Target: an ABC-three component system protein from Flavobacteriaceae, possibly a single domain of it.

Target sequence: MAEFKQNAGPNSEQYASEGTMYIKKGIHFHYEKPVDEKYIQYLKLVEEFEEEVENGDSNIGDFIDKLLYYTNRSYDDKLDLKEKLKLGGYNESYYKKANALKEKYAMNFSVDELSISAQKIHAYILAEVSYRFFLHINPFIEENYSKVDISELINIKVVEPIEAILSQKNVLNIYKEDIMCMIYFLTGNCHINWN

Starting minibinder: SVEALIAAARAMRREVARRPSTKLTDKLGRVLSRLIDDLEGFAERNPGGSDPENTAFVISKGEELLRKISRKLEEEDQ

The two are predicted to dock like this:
Amino acid sequence: MAEFKQNAGPNSEQYASEGTMYIKKGIHFHYEKPVDEKYIQYLKLVEEFEEEVENGDSNIGDFIDKLLYYTNRSYDDKLDLKEKLKLGGYNESYYKKANALKEKYAMNFSVDELSISAQKIHAYILAEVSYRFFLHINPFIEENYSKVDISELINIKVVEPIEAILSQKNVLNIYKEDIMCMIYFLTGNCHINWN
Amino acid sequence: SVEALIAAARAMRREVARRPSTKLTDKLGRVLSRLIDDLEGFAERNPGGSDPENTAFVISKGEELLRKISRKLEEEDQ
């Protein structure tokens, strides 16, 4: 069912586009060109995952290179999550919450790492998180926006758009909190910076 | 119970290490080593169960991982 490829929904005028904040009701999205392509790519990965589950056997495959890129630490950067958040001006209490979320994702990741199809989905989402943070959040951090503004930008520009893609068929049960977990995981692995 | 999970993960890693080295057993060994490192870090940062919801989640996921690995090893024995 692909009905959300059109829609003048009754509520939000929010259509997703590359530089304009027009996101259609997060329920049934529309198709701004980049968003539609990511939806199609995501659904293909979901089909692969559903086929693997249907066969009744978790195929423990090799790690895929794209996933390894995001899960490996940068060899030149030894700052852990605590140090990176401290450089961004966040206190110990914030670090403790962020670290708990990072640890939750690490556990989910470990279970899903056994499956090539799940690895592909994780790589897709991690790539999207990393890209959106770099493109939409880092410039505002550089311009010394307040932490409140940065938090709201993360929600609008990173968390909600990714959740909308996943909500179409959420086979790995990844919700807003889990996307935040991924942000802190990528921070600890030196793919996201907060300063 | 995180300590019991760590002990179980270490026991399974030893079992995997006793098997012939293949792409599968080498990968399972790396997965188990990462799990053990993650659990030990978790225990160090959360002494005394200071975050019971997160602790329960971590234990549940670790047990799920060990069950999947055990099932795969049983399949290889057939």

Every structure and every effect on binding described here came from computer prediction, and none was measured.

## Candidate 1

N54E+K68H was expected to hurt binding severely relative to the starting design. Both positions lay on binder helix 3, where N54 had rested against target K104, and K68 against target V111 and L114. The candidate could not be placed reliably on the target, so its new contacts were unknown and neither change could be singled out.

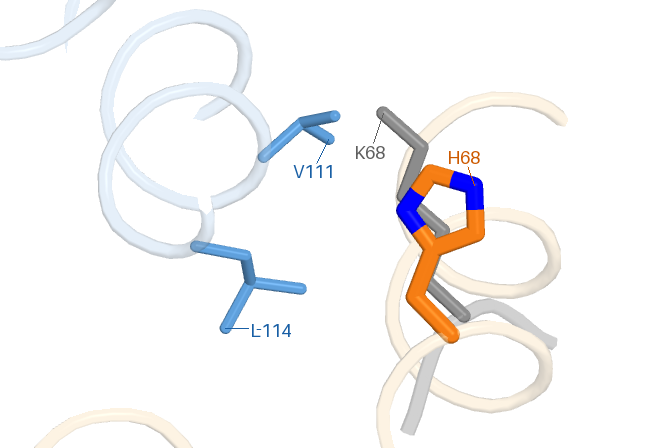
K68H near target V111 and L114, with the old side chain in gray, the new one in orange and target residues in blue. These views use one predicted model apiece and draw its polar contacts as dashes; the discussion ignores those that don't recur across predictions.

## Candidate 2

E64R alone made predicted binding much weaker. E64, on binder helix 3, had leaned on target V111, and with arginine there no convincing complex emerged. The added bulk or reversed charge may have been responsible, but a nonpolar contact with valine did little to explain so large a loss.

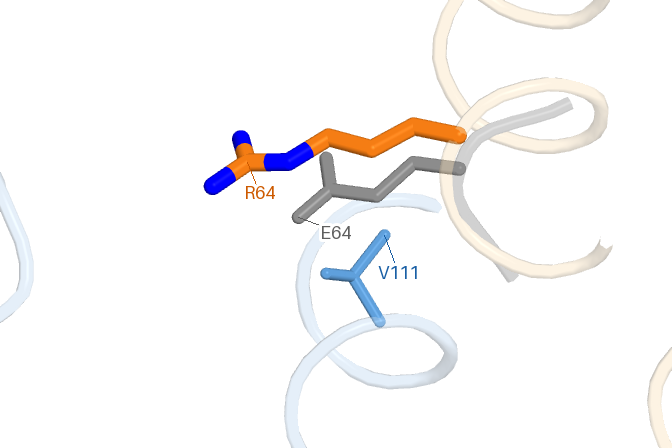
E64R beside target V111.

## Candidate 3

The predicted effect of R34M+V58A was strongly negative. R34, on binder helix 2, had formed a salt bridge with target E113, while V58 on helix 3 had touched target M107. Methionine has no charge to pair with glutamate, and alanine offers less nonpolar surface than valine. Either loss could have left the binder without a dependable pose.

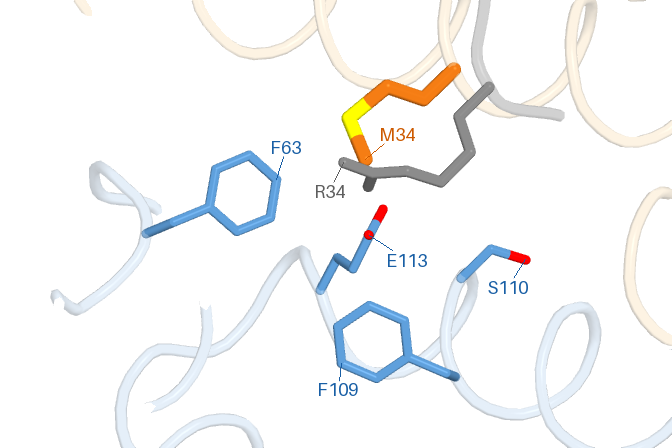
R34M with target F63, F109, S110 and E113.

## Candidate 4

R45D+F57T was expected to reduce affinity sharply, and the binding geometry became uncertain. Binder R45 had been salt-bridged to target E103, and binder F57 had lain against target K104 and N108. Aspartate may have repelled E103, and threonine would cover far less surface than an aromatic ring, but the two effects were not separated.

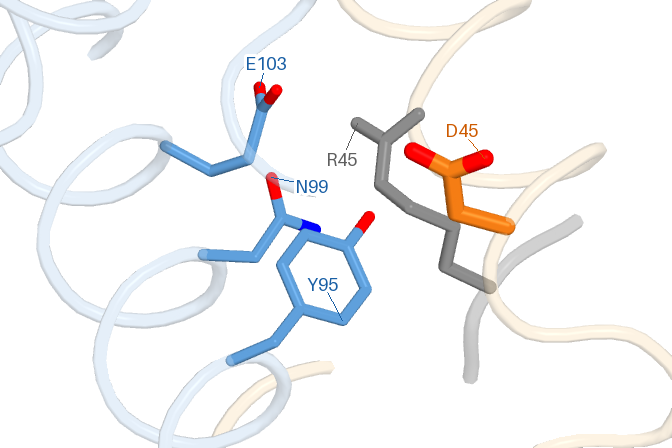
R45D with target Y95, N99 and E103.

## Candidate 5

With D38L+K61L, predicted binding was far weaker. D38, on binder helix 2, had only grazed target A106 and S110. K61, on binder helix 3, had packed against target M107 and hydrogen-bonded to N108, a bond that a leucine side chain cannot make. That was a plausible cost, although no trustworthy pose was available to check it.

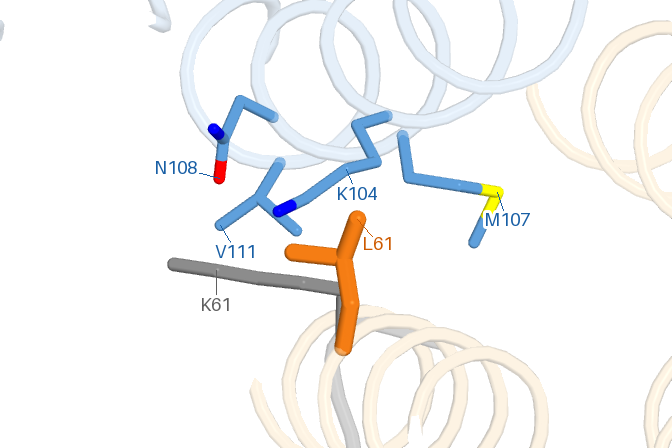
K61L, with the variant overlaid on the earlier design's pose, near target K104, M107, N108 and V111.

## Candidate 6

R45Q+F57Y was expected to hurt considerably. Glutamine removed the binder's charge opposite target E103, and tyrosine added a hydroxyl to the ring that had met target K104 and N108. Both were fairly conservative changes, yet the complex could no longer be modelled with confidence, and the old contacts did not reveal which mattered.

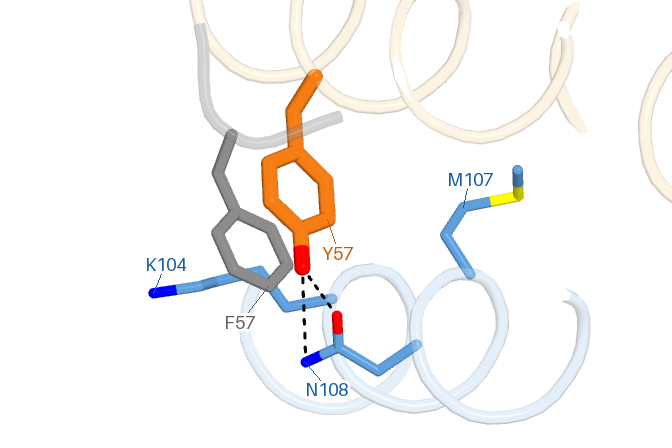
F57Y with target K104, M107 and N108.

## Candidate 7

L5A+N54H was expected to enhance affinity, and this candidate became the current lead. Position 5, on binder helix 1, had no lasting contact with the target as either residue. On helix 3, N54 had touched only target K104, whereas H54 also reached A100 and E103 and hydrogen-bonded to E103. Elsewhere, binder I69 met target L114, and binder L35 left target M107.

Histidine combines a flat packing surface with hydrogen-bonding nitrogens, which made it the likelier contributor, though it was not tested apart from L5A.

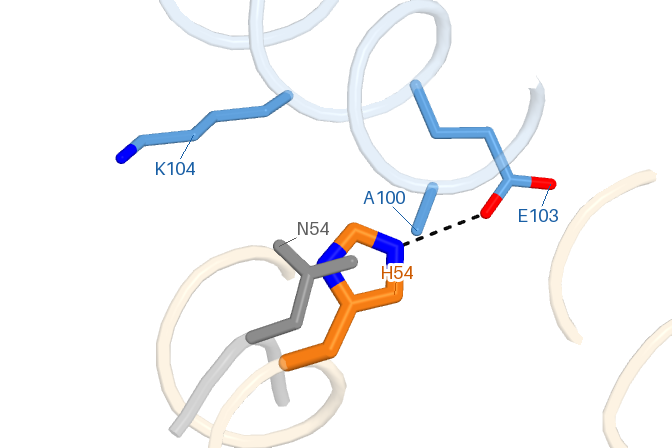
N54H with target A100, E103 and K104.

## Candidate 8

R10K left predicted binding essentially unchanged, and it was not kept. Neither arginine nor lysine at this site on binder helix 1 engaged the target consistently, so a neutral result fitted a swap that preserved the charge. Binder L35 regained target M107 while binder R30 slipped off target F63, with no evident net effect.

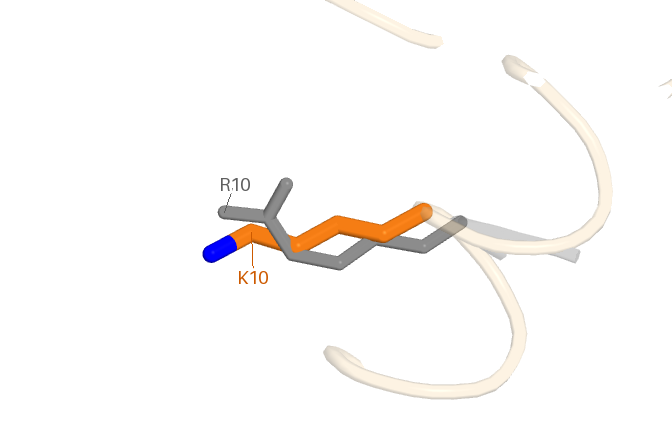
R10K, with no target residue near enough to be shown.

## Candidate 9

V31N was expected to reduce affinity greatly compared with the current lead. V31, on binder helix 2, had sat against target F63 and L114, both hydrophobic loop residues. A polar amide was probably a poor match for this greasy patch, and the candidate found no well-defined position on the target.

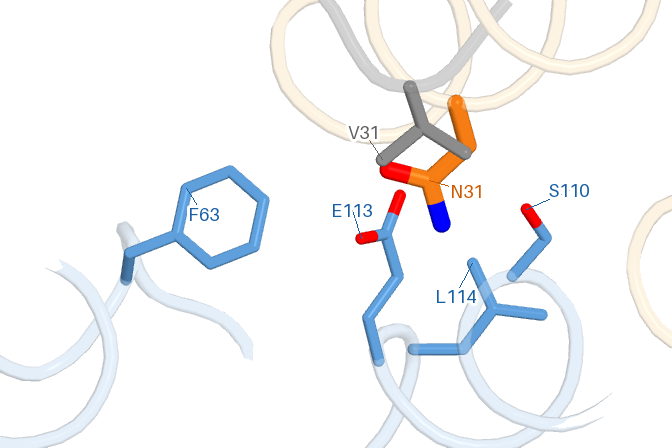
V31N with target F63, S110, E113 and L114.

## Candidate 10

For R30D+K61Y, the predicted effect was large and negative, with no credible bound pose. Binder R30 had lain against target F63, and binder K61 had stretched along target M107 and V111 while hydrogen-bonding to N108. Aspartate shortened the first side chain and reversed its charge, and tyrosine replaced a flexible amine with a rigid ring. As in candidate 5, the loss of K61 was a suspect but was not isolated.

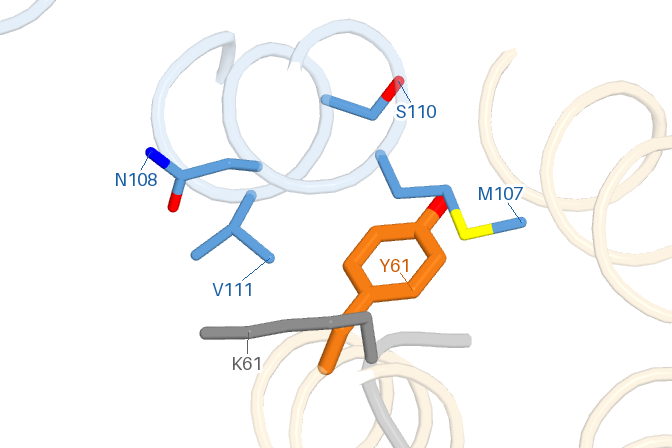
K61Y with target M107, N108, S110 and V111.

## Candidate 11

D38L+F42I made predicted binding stronger, and both changes, on binder helix 2, were carried into the current lead. Where D38 had hardly reached the target, L38 settled against target A106 and M107. I42 kept the contact that F42 had made with target E103. Binder L35 also returned to target M107, while binder I69 lost target L114.

Replacing a charge with leucine probably suited this nonpolar stretch, although F42I may have shared in the gain. Since D38L was tolerated here, K61L became the likelier problem in candidate 5.

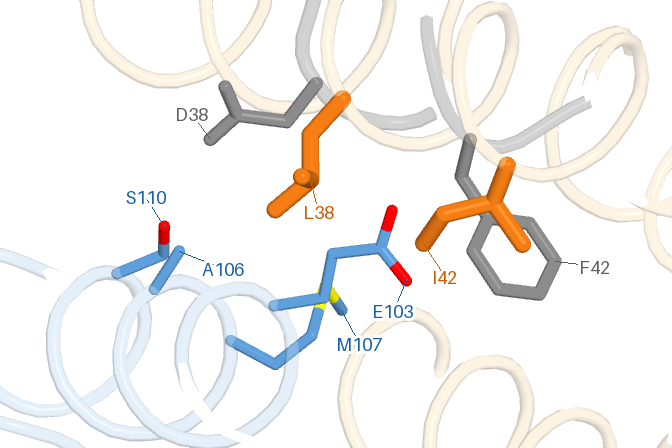
D38L+F42I with target E103, A106, M107 and S110.

## Candidate 12

R45S was expected to help, and it joined the current lead. On binder helix 2, the salt bridge from R45 to target E103 gave way to a hydrogen bond from serine. Binder I42 gained target M107 as binder L35 lost it, and binder K27 gave up its contacts with target F63 and the E113 backbone.

A positive charge was evidently unnecessary at position 45, so its removal was unlikely to be the whole explanation for candidates 4 and 6. A small polar side chain may have let the helix sit more comfortably while still engaging E103.

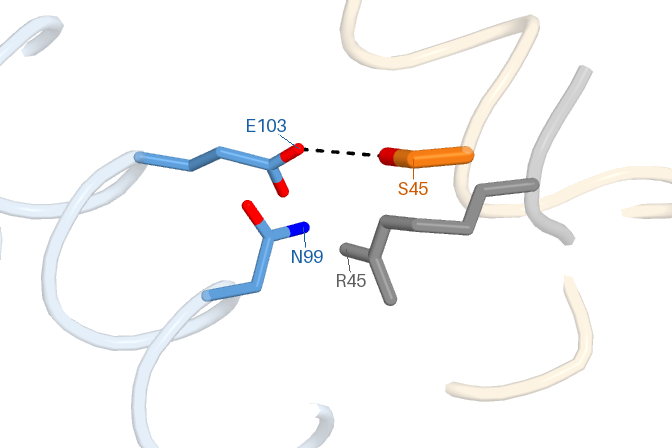
R45S with target N99 and E103.

## Candidate 13

Predicted binding was much weaker with H54V. Binder H54 had covered target A100 and E103 and hydrogen-bonded to E103, whereas valine touched only target K104, much as the original asparagine had. New contacts from binder K27 and R30 to target F63, and from binder L35 to target M107, did not compensate. This single change supported the idea that histidine's reach and hydrogen bond had mattered in candidate 7.

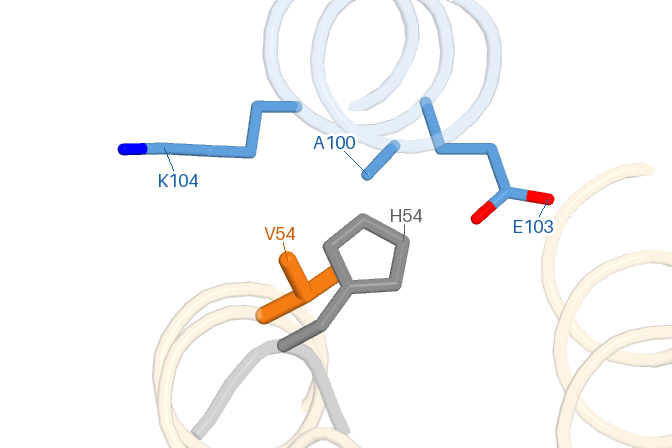
H54V with target A100, E103 and K104.

## Candidate 14

The predicted effect of R34K was about neutral, and the current lead kept its arginine. Lysine preserved the binder's salt bridge to target E113 but not the packing against target F63, which binder K27 and V31 picked up. Binder K72 lost its hydrogen bond to target S58. Either basic residue appeared adequate at position 34.

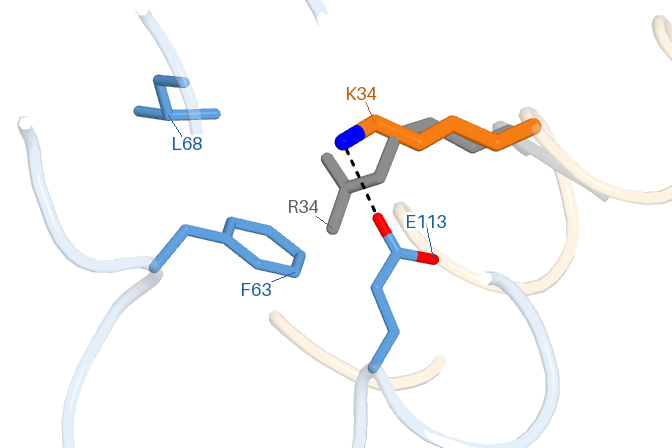
R34K with target F63, L68 and E113.

## Candidate 15

L38F+S45L was expected to hurt badly, and the binder's placement became unreliable. Binder L38 had fitted against target A106 and M107, where phenylalanine may have been too bulky. Leucine at binder position 45 could not reproduce serine's hydrogen bond and would put a nonpolar group beside the acidic target E103. Either change could have caused the decline.

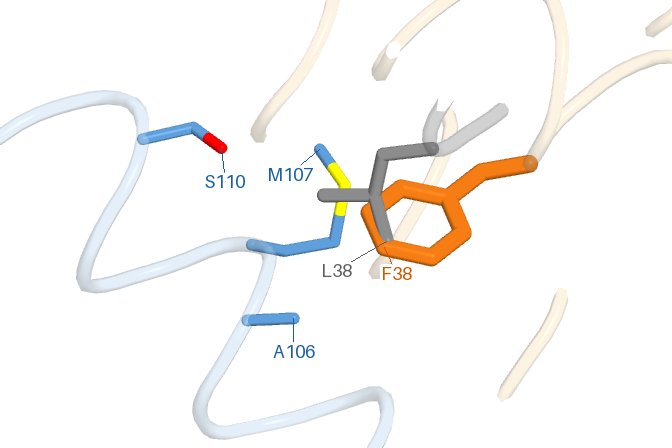
L38F with target A106, M107 and S110.

## Candidate 16

K27Y+I42Q was expected to reduce affinity by a wide margin. Binder K27 had run along the target loop at I60, G61 and D62, hydrogen-bonding to the G61 backbone, and binder I42 had touched target E103 and M107. Tyrosine may have fitted the loop poorly, and glutamine made a hydrophobic contact more polar. The modelled pose was too doubtful to distinguish these explanations.

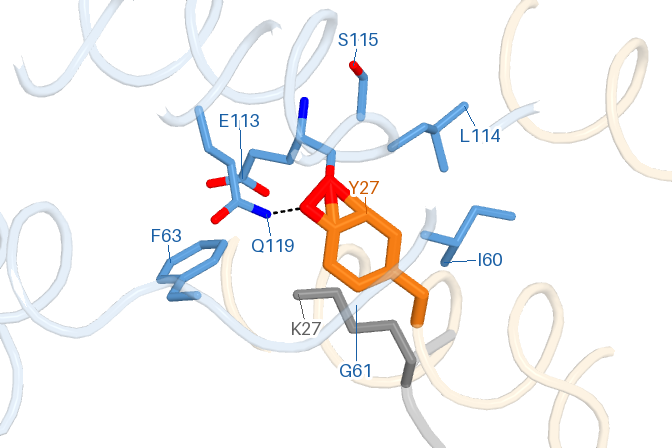
K27Y with target I60, G61, F63, E113, L114, S115 and Q119.

## Candidate 17

L39V+K72R made predicted binding weaker, and neither change was kept. V39, on binder helix 2, still touched target M107, and binder L35 rejoined that contact. On helix 3, R72 stayed against target I60 but lacked the hydrogen bond from K72 to target S58. That bond had also disappeared in candidate 14 without an apparent penalty, so the contacts did not fully account for the loss.

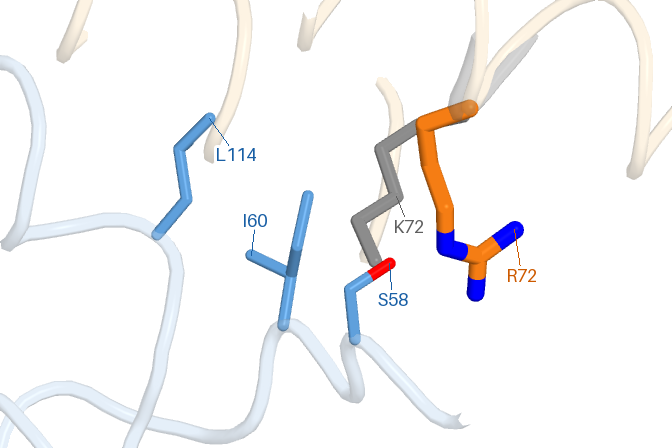
K72R with target S58, I60 and L114.

## Final design and target preferences

The best design was candidate 12, which carried L5A+D38L+F42I+R45S+N54H. Its modelled interface was well defined, and its predicted binding was far stronger than that of the starting design.

Final sequence: SVEAAIAAARAMRREVARRPSTKLTDKLGRVLSRLIDLLEGIAESNPGGSDPEHTAFVISKGEELLRKISRKLEEEDQ

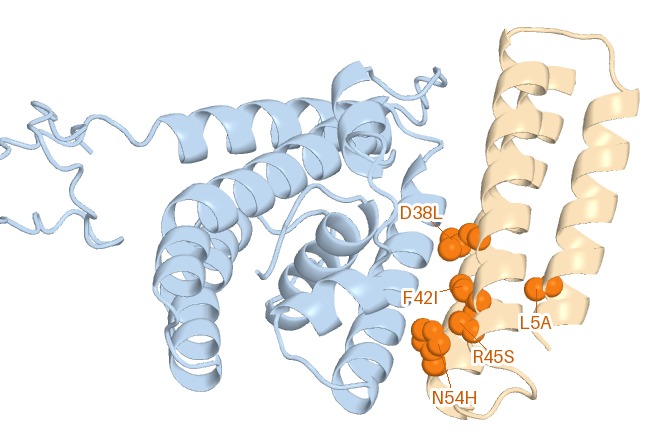
The whole final complex, with the target in pale blue, the binder in pale orange and side chains that differ from the start as orange spheres.

Binder helices 2 and 3 carried the interface, and the predictions favored a nonpolar center of moderately sized side chains. Binder L38, L39, I42 and V58 gathered around target M107, while binder V31 and L65 met target L114. Around target E103, the preference was for hydrogen-bonding partners, namely histidine at binder position 54 and serine in place of arginine at 45. Opposite target E113, either arginine or lysine served at binder position 34.

The predictions also favored keeping binder K27 along the target's I60–D62 loop, F57 against target K104 and N108, and K61 bonded to target N108. The evidence for these was less direct, because each was altered only alongside another change.

The clearest changes to avoid were V31N, H54V and E64R, each of which caused a large predicted loss by itself. Aromatic replacements at binder positions 27, 38 and 61 also appeared only in candidates with much weaker predicted binding, though never as the sole change.